# Swaps along a helical minibinder for a colicin D immunity protein

A phenylalanine juts from one helix of the target, a bacterial colicin D immunity protein domain, on a face that mixes greasy side chains with many acidic ones. The binder was an 81-residue miniprotein with two helices laid across that face. All structures and outcomes here were computed from models of the interface, not measured.

Target sequence: MSLEKEIKEEFIKGLKLIVKQGYNPEIATKYAFDFYLKNKITDKILYEVVEDIMIIDSGPEFILTEKELITLVKEKLNINISSVID

Starting binder: SAFEGLSPEERRERRAEIDRRLDEVAARIKELIKAATPVIVAALPPSLSPEERAEELYRLQKEAVREIHADFEPEIDRILQ

Predicted complex (target, then binder):
Amino acid sequence: MSLEKEIKEEFIKGLKLIVKQGYNPEIATKYAFDFYLKNKITDKILYEVVEDIMIIDSGPEFILTEKELITLVKEKLNINISSVID
Amino acid sequence: SAFEGLSPEERRERRAEIDRRLDEVAARIKELIKAATPVIVAALPPSLSPEERAEELYRLQKEAVREIHADFEPEIDRILQ
């Protein structure tokens, strides 16, 4: 498994836990920001998704609801992070 | 290596210190990122459609984040080794 795949899987694993525990945008954005600072993200699509999440608390214009977060990840990464099994 | 020759307890202490230093840098970065938003919003052309406005706002905010992060990258690298 490539390093890019491992980094993506690690990010998604954490997001799934956040959604499962009850989506809180402050927790999600802090997780994404910490991830951004600690990892070298070379996958361009993953990089953009992480950026979108880490700026949620930058102003009301950037806030994502749980549904919007799930949609973002599904549309960009084709991954379902909902706690509801499909 | 920062962890070379350390006991498990010493490694946890070193990791905790790294995390503390990184949290301090992260707080400074986040403060600057949040300050950028109203400046960007005020600068957006009034002629943009709602969709164009949202796209441009995200684009400019992401550029600001990348520029701010780049300023701190040497310090972050030093902390993380």

Binder helix 1 ran past that phenylalanine, the target's F33, to the target's loop at D57 and S58. Helix 2 crossed the target's M54, I55 and F62, beside the acids E51 and D52. Each candidate was built on the working design, the best one so far, and compared with it.

## Helix 1 and the target's loop

With F3L and V39A in place, the binder was predicted to underperform the working design. Neither position, in the binder's opening loop and helix 1 respectively, held a steady target contact before or after. Binder K34 lost its salt bridge to target D57, and binder T37 its hydrogen bond to the backbone of target S58, so the effect may have been indirect.

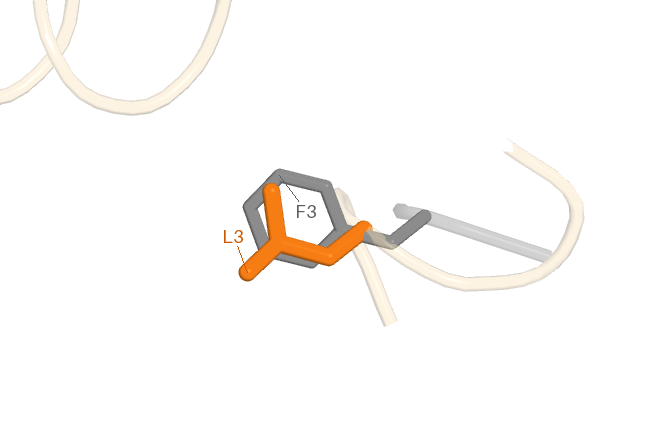
The F3L swap, with no target residue near enough to draw; close-ups show old side chains in gray, new ones in orange and target residues in blue. Dashes in these pictures mark polar contacts in a single prediction; some don't hold up in repeat predictions, and the text doesn't count them.

With K34R and E73Q, the modelled binder engaged the target less well than the working design did. Arginine kept the salt bridge to target D57 but no longer lay against it as lysine had. On helix 2, glutamine gave up a faint contact with target K40, along with the charge that complemented it. Either swap could have been responsible.

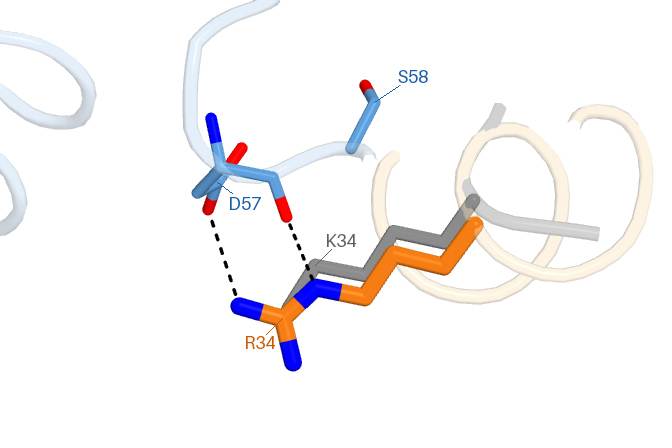
K34R beside target D57 and S58.

The predicted interaction between the target and the T37I variant suffered badly. Threonine's hydroxyl had bonded to the backbone of target S58; isoleucine has no hydroxyl and only grazed that residue. Binder K30 also lost its hydrogen bond to the backbone of target M54. New polar contacts from helix 2 did not compensate, suggesting that the threonine helped seat helix 1.

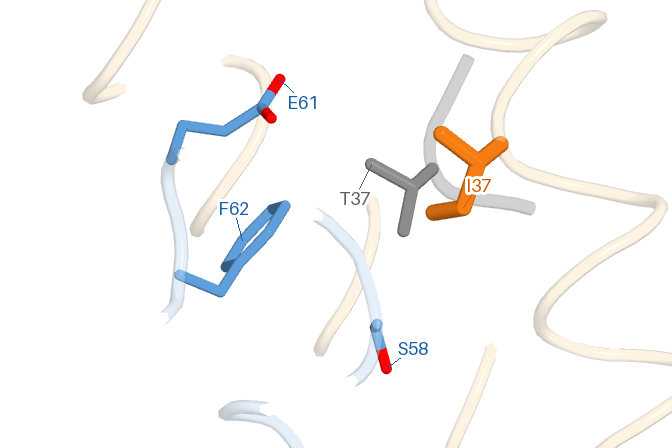
T37I with target S58, E61 and F62.

With K30M and K34M, computed binding was far weaker than for the working design. No reliable bound arrangement emerged. Both binder lysines had formed salt bridges with target D57, and K30 had also rested on target F33 and bonded to the M54 backbone. Methionine offers similar reach without the charged tip, so losing both charges beside an aspartate was a plausible cause.

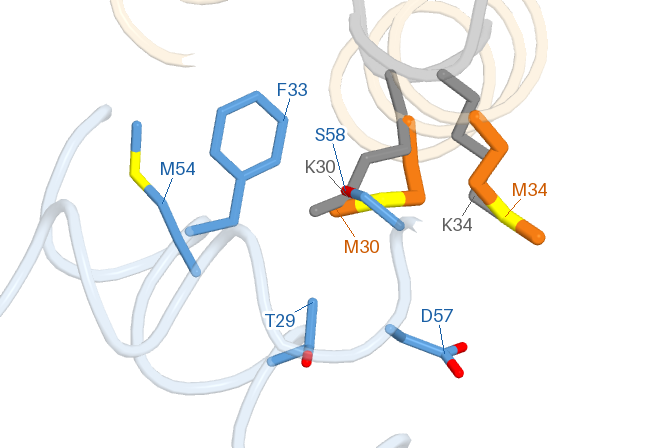
K30M and K34M with target T29, F33, M54, D57 and S58.

## Both helices along the acidic face

With Q61N, the predicted association seemed to deteriorate sharply. The glutamine on binder helix 2 had nestled against target I55 and F62, whereas the variant could not be placed with confidence. Asparagine carries the same amide on a shorter stem, which pointed to a need for reach.

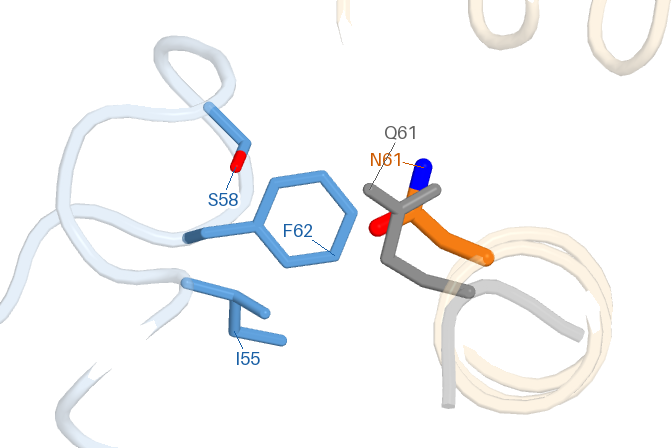
Q61N with target I55, S58 and F62.

The computed effect of D23E with T37Q was unfavorable for binding. On helix 1, D23 had sat near a like charge, target D34, while the longer glutamate formed a salt bridge with target K30. Glutamine at 37, however, merely brushed target S58, G59 and F62, without threonine's hydrogen bond. The binder's own K30 also lost its bond to target M54.

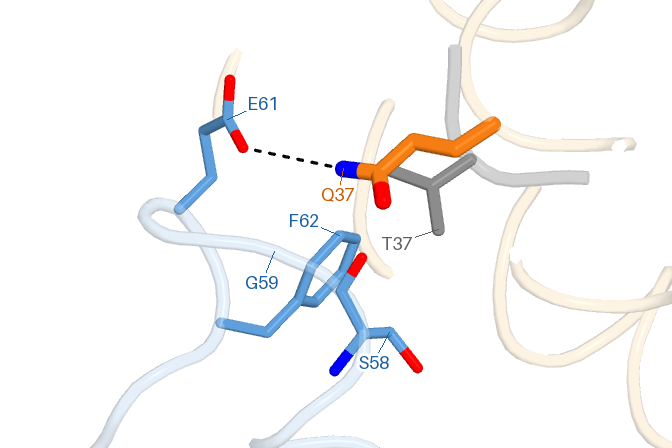
T37Q with target S58, G59, E61 and F62.

With R66Y and H69L on helix 2, the binder appeared in the model to fall short of the working design. Leucine kept histidine's contact with target Y36 and added M54, a reasonable nonpolar match. Tyrosine traded arginine's salt bridge to target E51 for glancing contact with Y47 and E51. Despite gains elsewhere, binder K30 and T37 both lost their hydrogen bonds to the target backbone.

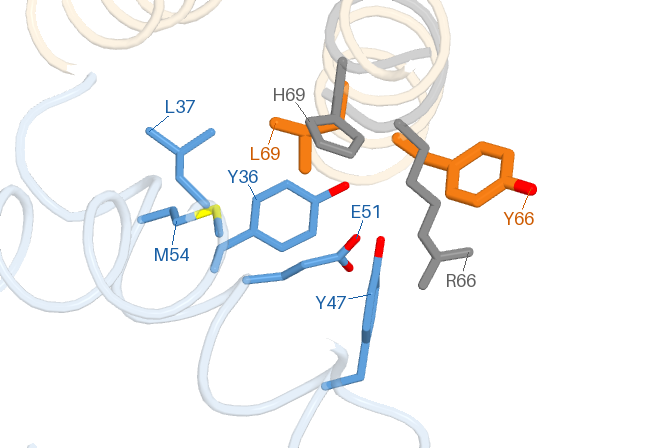
H69L and R66Y with target Y36, L37, Y47, E51 and M54.

With R66A alone, the target was predicted to be engaged less well. Alanine could not pair with target E51 and only skimmed Y36. Both replacements at binder position 66 had removed the salt bridge, supporting the inference that a long, positive side chain suited this spot.

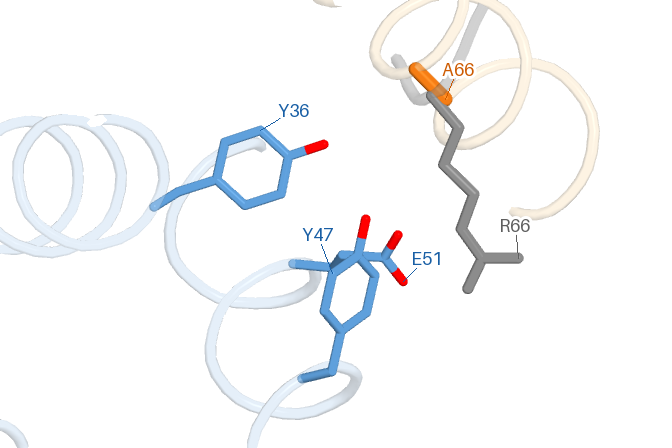
R66A with target Y36, Y47 and E51.

The modelled interaction between the target and the Y58R variant benefited. The tyrosine on helix 2 had leaned on target I55 and F62; arginine touched these and D52 only lightly. Binder K62 gained contact with I55, while binder K30 and K34 loosened their hold on target D57. A positive charge near the target's acids may have helped, but the contacts did not clearly explain the gain. Y58R entered the working design.

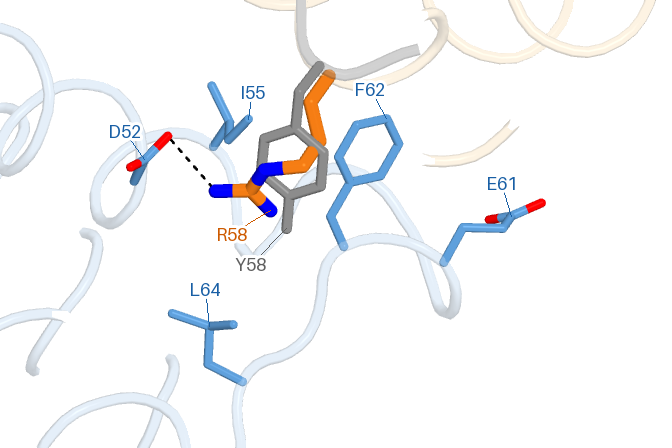
Y58R with target D52, I55, E61, F62 and L64.

## The rim and the hydrophobic patches

With E4A and A27E, predicted binding was much weaker than for the new working design. Neither the loop position nor the helix 1 position had a steady target contact in either form. Binder K30 lost its hydrogen bond to target M54, but the contacts left the size of the drop unexplained.

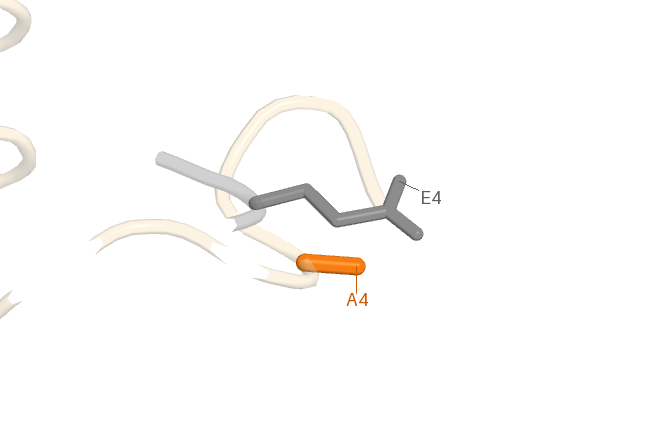
E4A, with no target residue close enough to draw.

With I76V, the modelled association seemed to deteriorate. Near the end of helix 2, the smaller valine actually sat more firmly against target L37 than isoleucine had, and binder R58 settled onto target F62. These added contacts did not account for the decline.

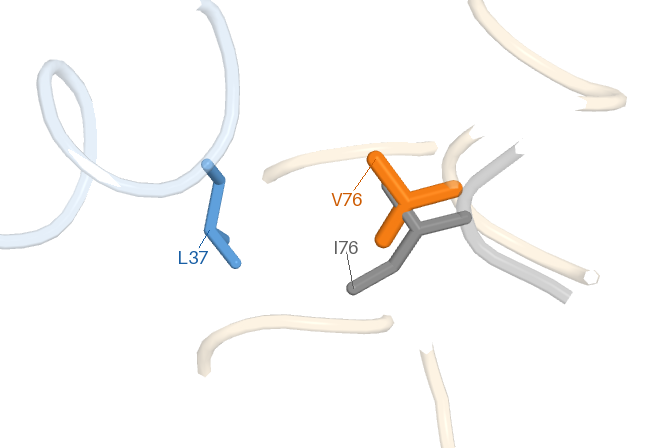
I76V beside target L37.

The predicted effect of Q61A was strongly unfavorable. In this working design, binder Q61 lay against target I55 and F62 and hydrogen-bonded to S58. Alanine retained only the F62 contact. As with asparagine, shortening the side chain was costly, probably because glutamine's length let it cover the nonpolar surface and reach a polar partner.

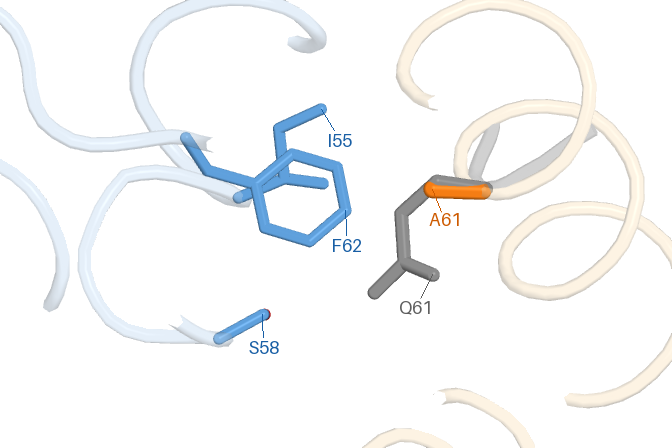
Q61A with target I55, S58 and F62.

With V41K in place, the binder was predicted to match the working design. The valine on helix 1 had no steady target contact, and lysine reached out to form a salt bridge with target E61. Exposed ion pairs compete with water and often yield little, which may have applied here. The swap was not kept.

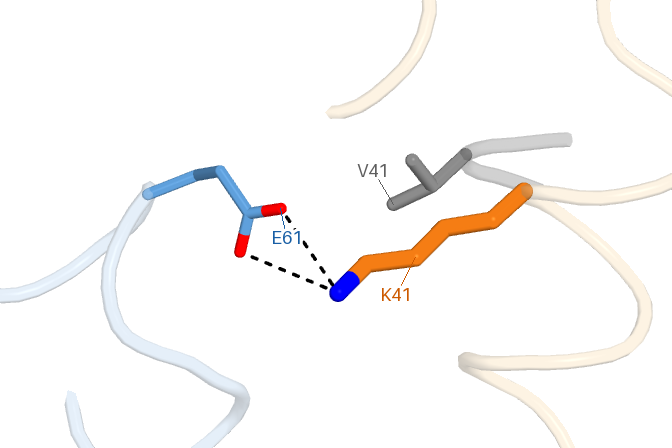
V41K beside target E61.

With L22A and L57M, the target was engaged far less well in the prediction. The model gave no trustworthy position for the binder. L22 on helix 1 had lain along target K38, and L57 on helix 2 against target E61 and F62. Alanine removed nonpolar bulk and methionine replaced a branched chain with a flexible one, but their effects could not be separated.

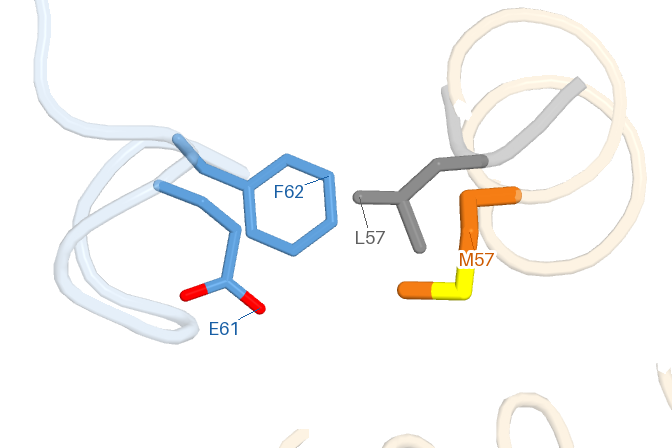
L57M with target E61 and F62.

The computed interaction between the target and the variant carrying I29L and I33L suffered heavily. On helix 1, residue 29 moved from target F33 to L37. Residue 33, previously just touching target S58, made only light contacts with F33, I55 and S58. Binder A26 also left F33, and binder K30 lost its bond to M54. Leucine and isoleucine are equal in size, so shape probably mattered around this ring.

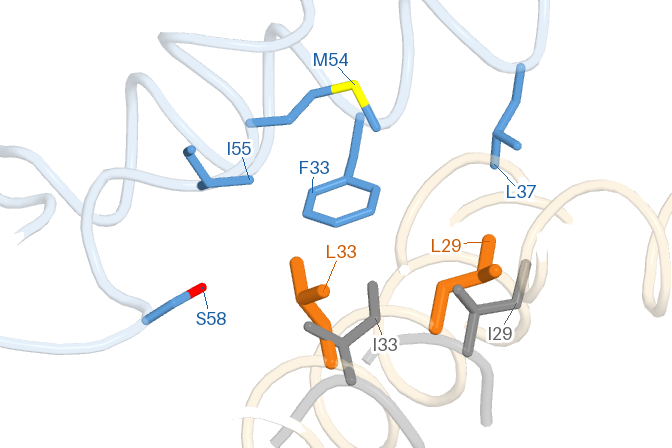
I29L and I33L with target F33, L37, M54, I55 and S58.

With I29M and R58Q, predicted binding was stronger than for the working design. The flexible methionine kept contact with target F33 while also reaching L37. Glutamine replaced arginine's light contacts with a hydrogen bond to target D52. Binder I33 returned to target F33, and binder K30 and K34 again lay against D57. Either swap might have contributed, and both were carried forward.

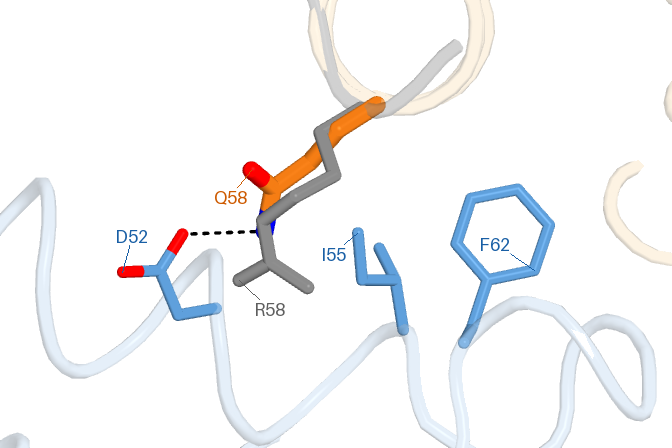
R58Q with target D52, I55 and F62.

## Around the target's S58

With T37I on this updated design, the modelled association seemed to deteriorate. Isoleucine now rested against target S58 but still could not bond to its backbone. Binder K30 lost its hydrogen bond to target M54 and its salt bridge to D57. Nonpolar contact again looked a poor substitute for the hydroxyl.

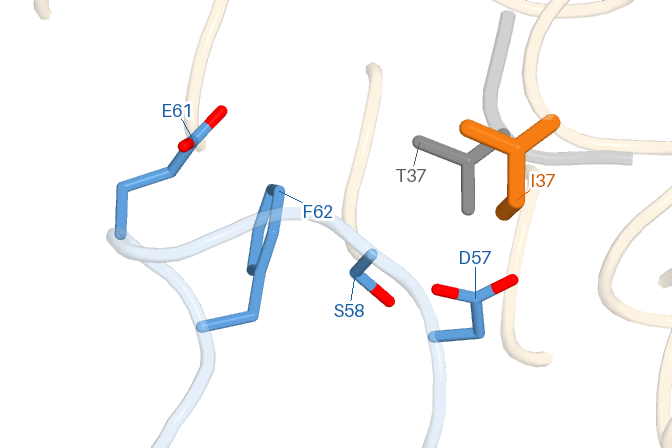
T37I with target D57, S58, E61 and F62.

The computed effect of T37I together with V41K was unfavorable. Where valine had grazed target E61, lysine formed a salt bridge, and binder D77 paired with target K40. Yet the hydrogen bond to target S58 was gone, as was binder K34's hold on D57. The outlying ion pairs did not rescue the design.

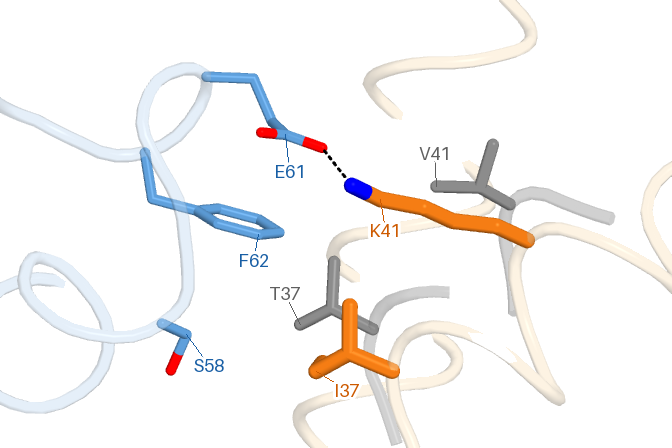
T37I and V41K with target S58, E61 and F62.

With E24N and Q61A, the binder was predicted to underperform the working design. Position 24 on helix 1 made no steady target contact either way. Alanine at 61 kept target F62 but lost I55 and S58, and the binder's lysines at 30 and 34 shed contacts with M54 and D57. This resembled the earlier Q61A result, though the role of E24N remained unknown.

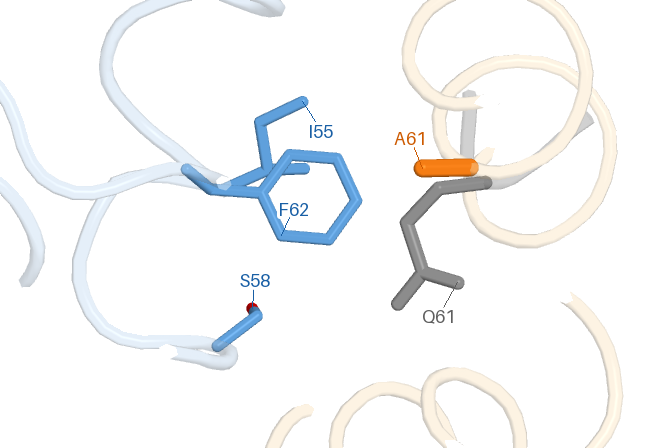
Q61A with target I55, S58 and F62.

## What the target's surface wants

The best design overall differed from the start by I29M and Y58Q, the latter reached by way of arginine. Its predicted binding was far better than the starting binder's, with a confidently modelled interface.

Final binder: SAFEGLSPEERRERRAEIDRRLDEVAARMKELIKAATPVIVAALPPSLSPEERAEELQRLQKEAVREIHADFEPEIDRILQ

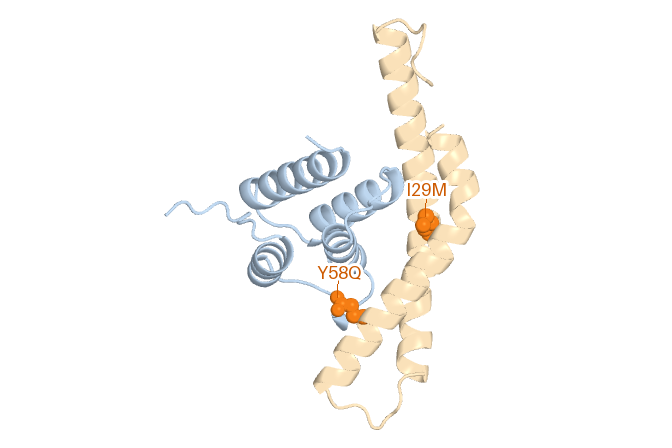
The final complex, target pale blue and binder pale orange, with side chains that differ from the start as orange spheres.

On binder helix 1, the predictions favored nonpolar cover for target F33 from A26, M29 and I33, with methionine also reaching target L37. They favored lysines at 30 and 34 facing target D57, and threonine at 37 for its hydrogen bond to the S58 backbone. Binder K30's bond to the target M54 backbone disappeared in many poorer candidates and survived both improvements.

On helix 2, they favored the full length of glutamine at 61 against target I55, S58 and F62, and arginine at 66 opposite target E51. Position 58 did better with a long polar side chain near target D52 than with tyrosine, although glutamine was tested only alongside I29M. Binder L22, L57, K62, V65 and H69 also contributed contacts, but none was tested alone.

The predictions argued against shortening binder residue 61, giving up the hydroxyl at 37, neutralizing 66 or both helix 1 lysines facing D57, and placing leucines at 29 and 33 together. An extra salt bridge at the rim brought no predicted gain, and swaps away from the interface were not reliably harmless.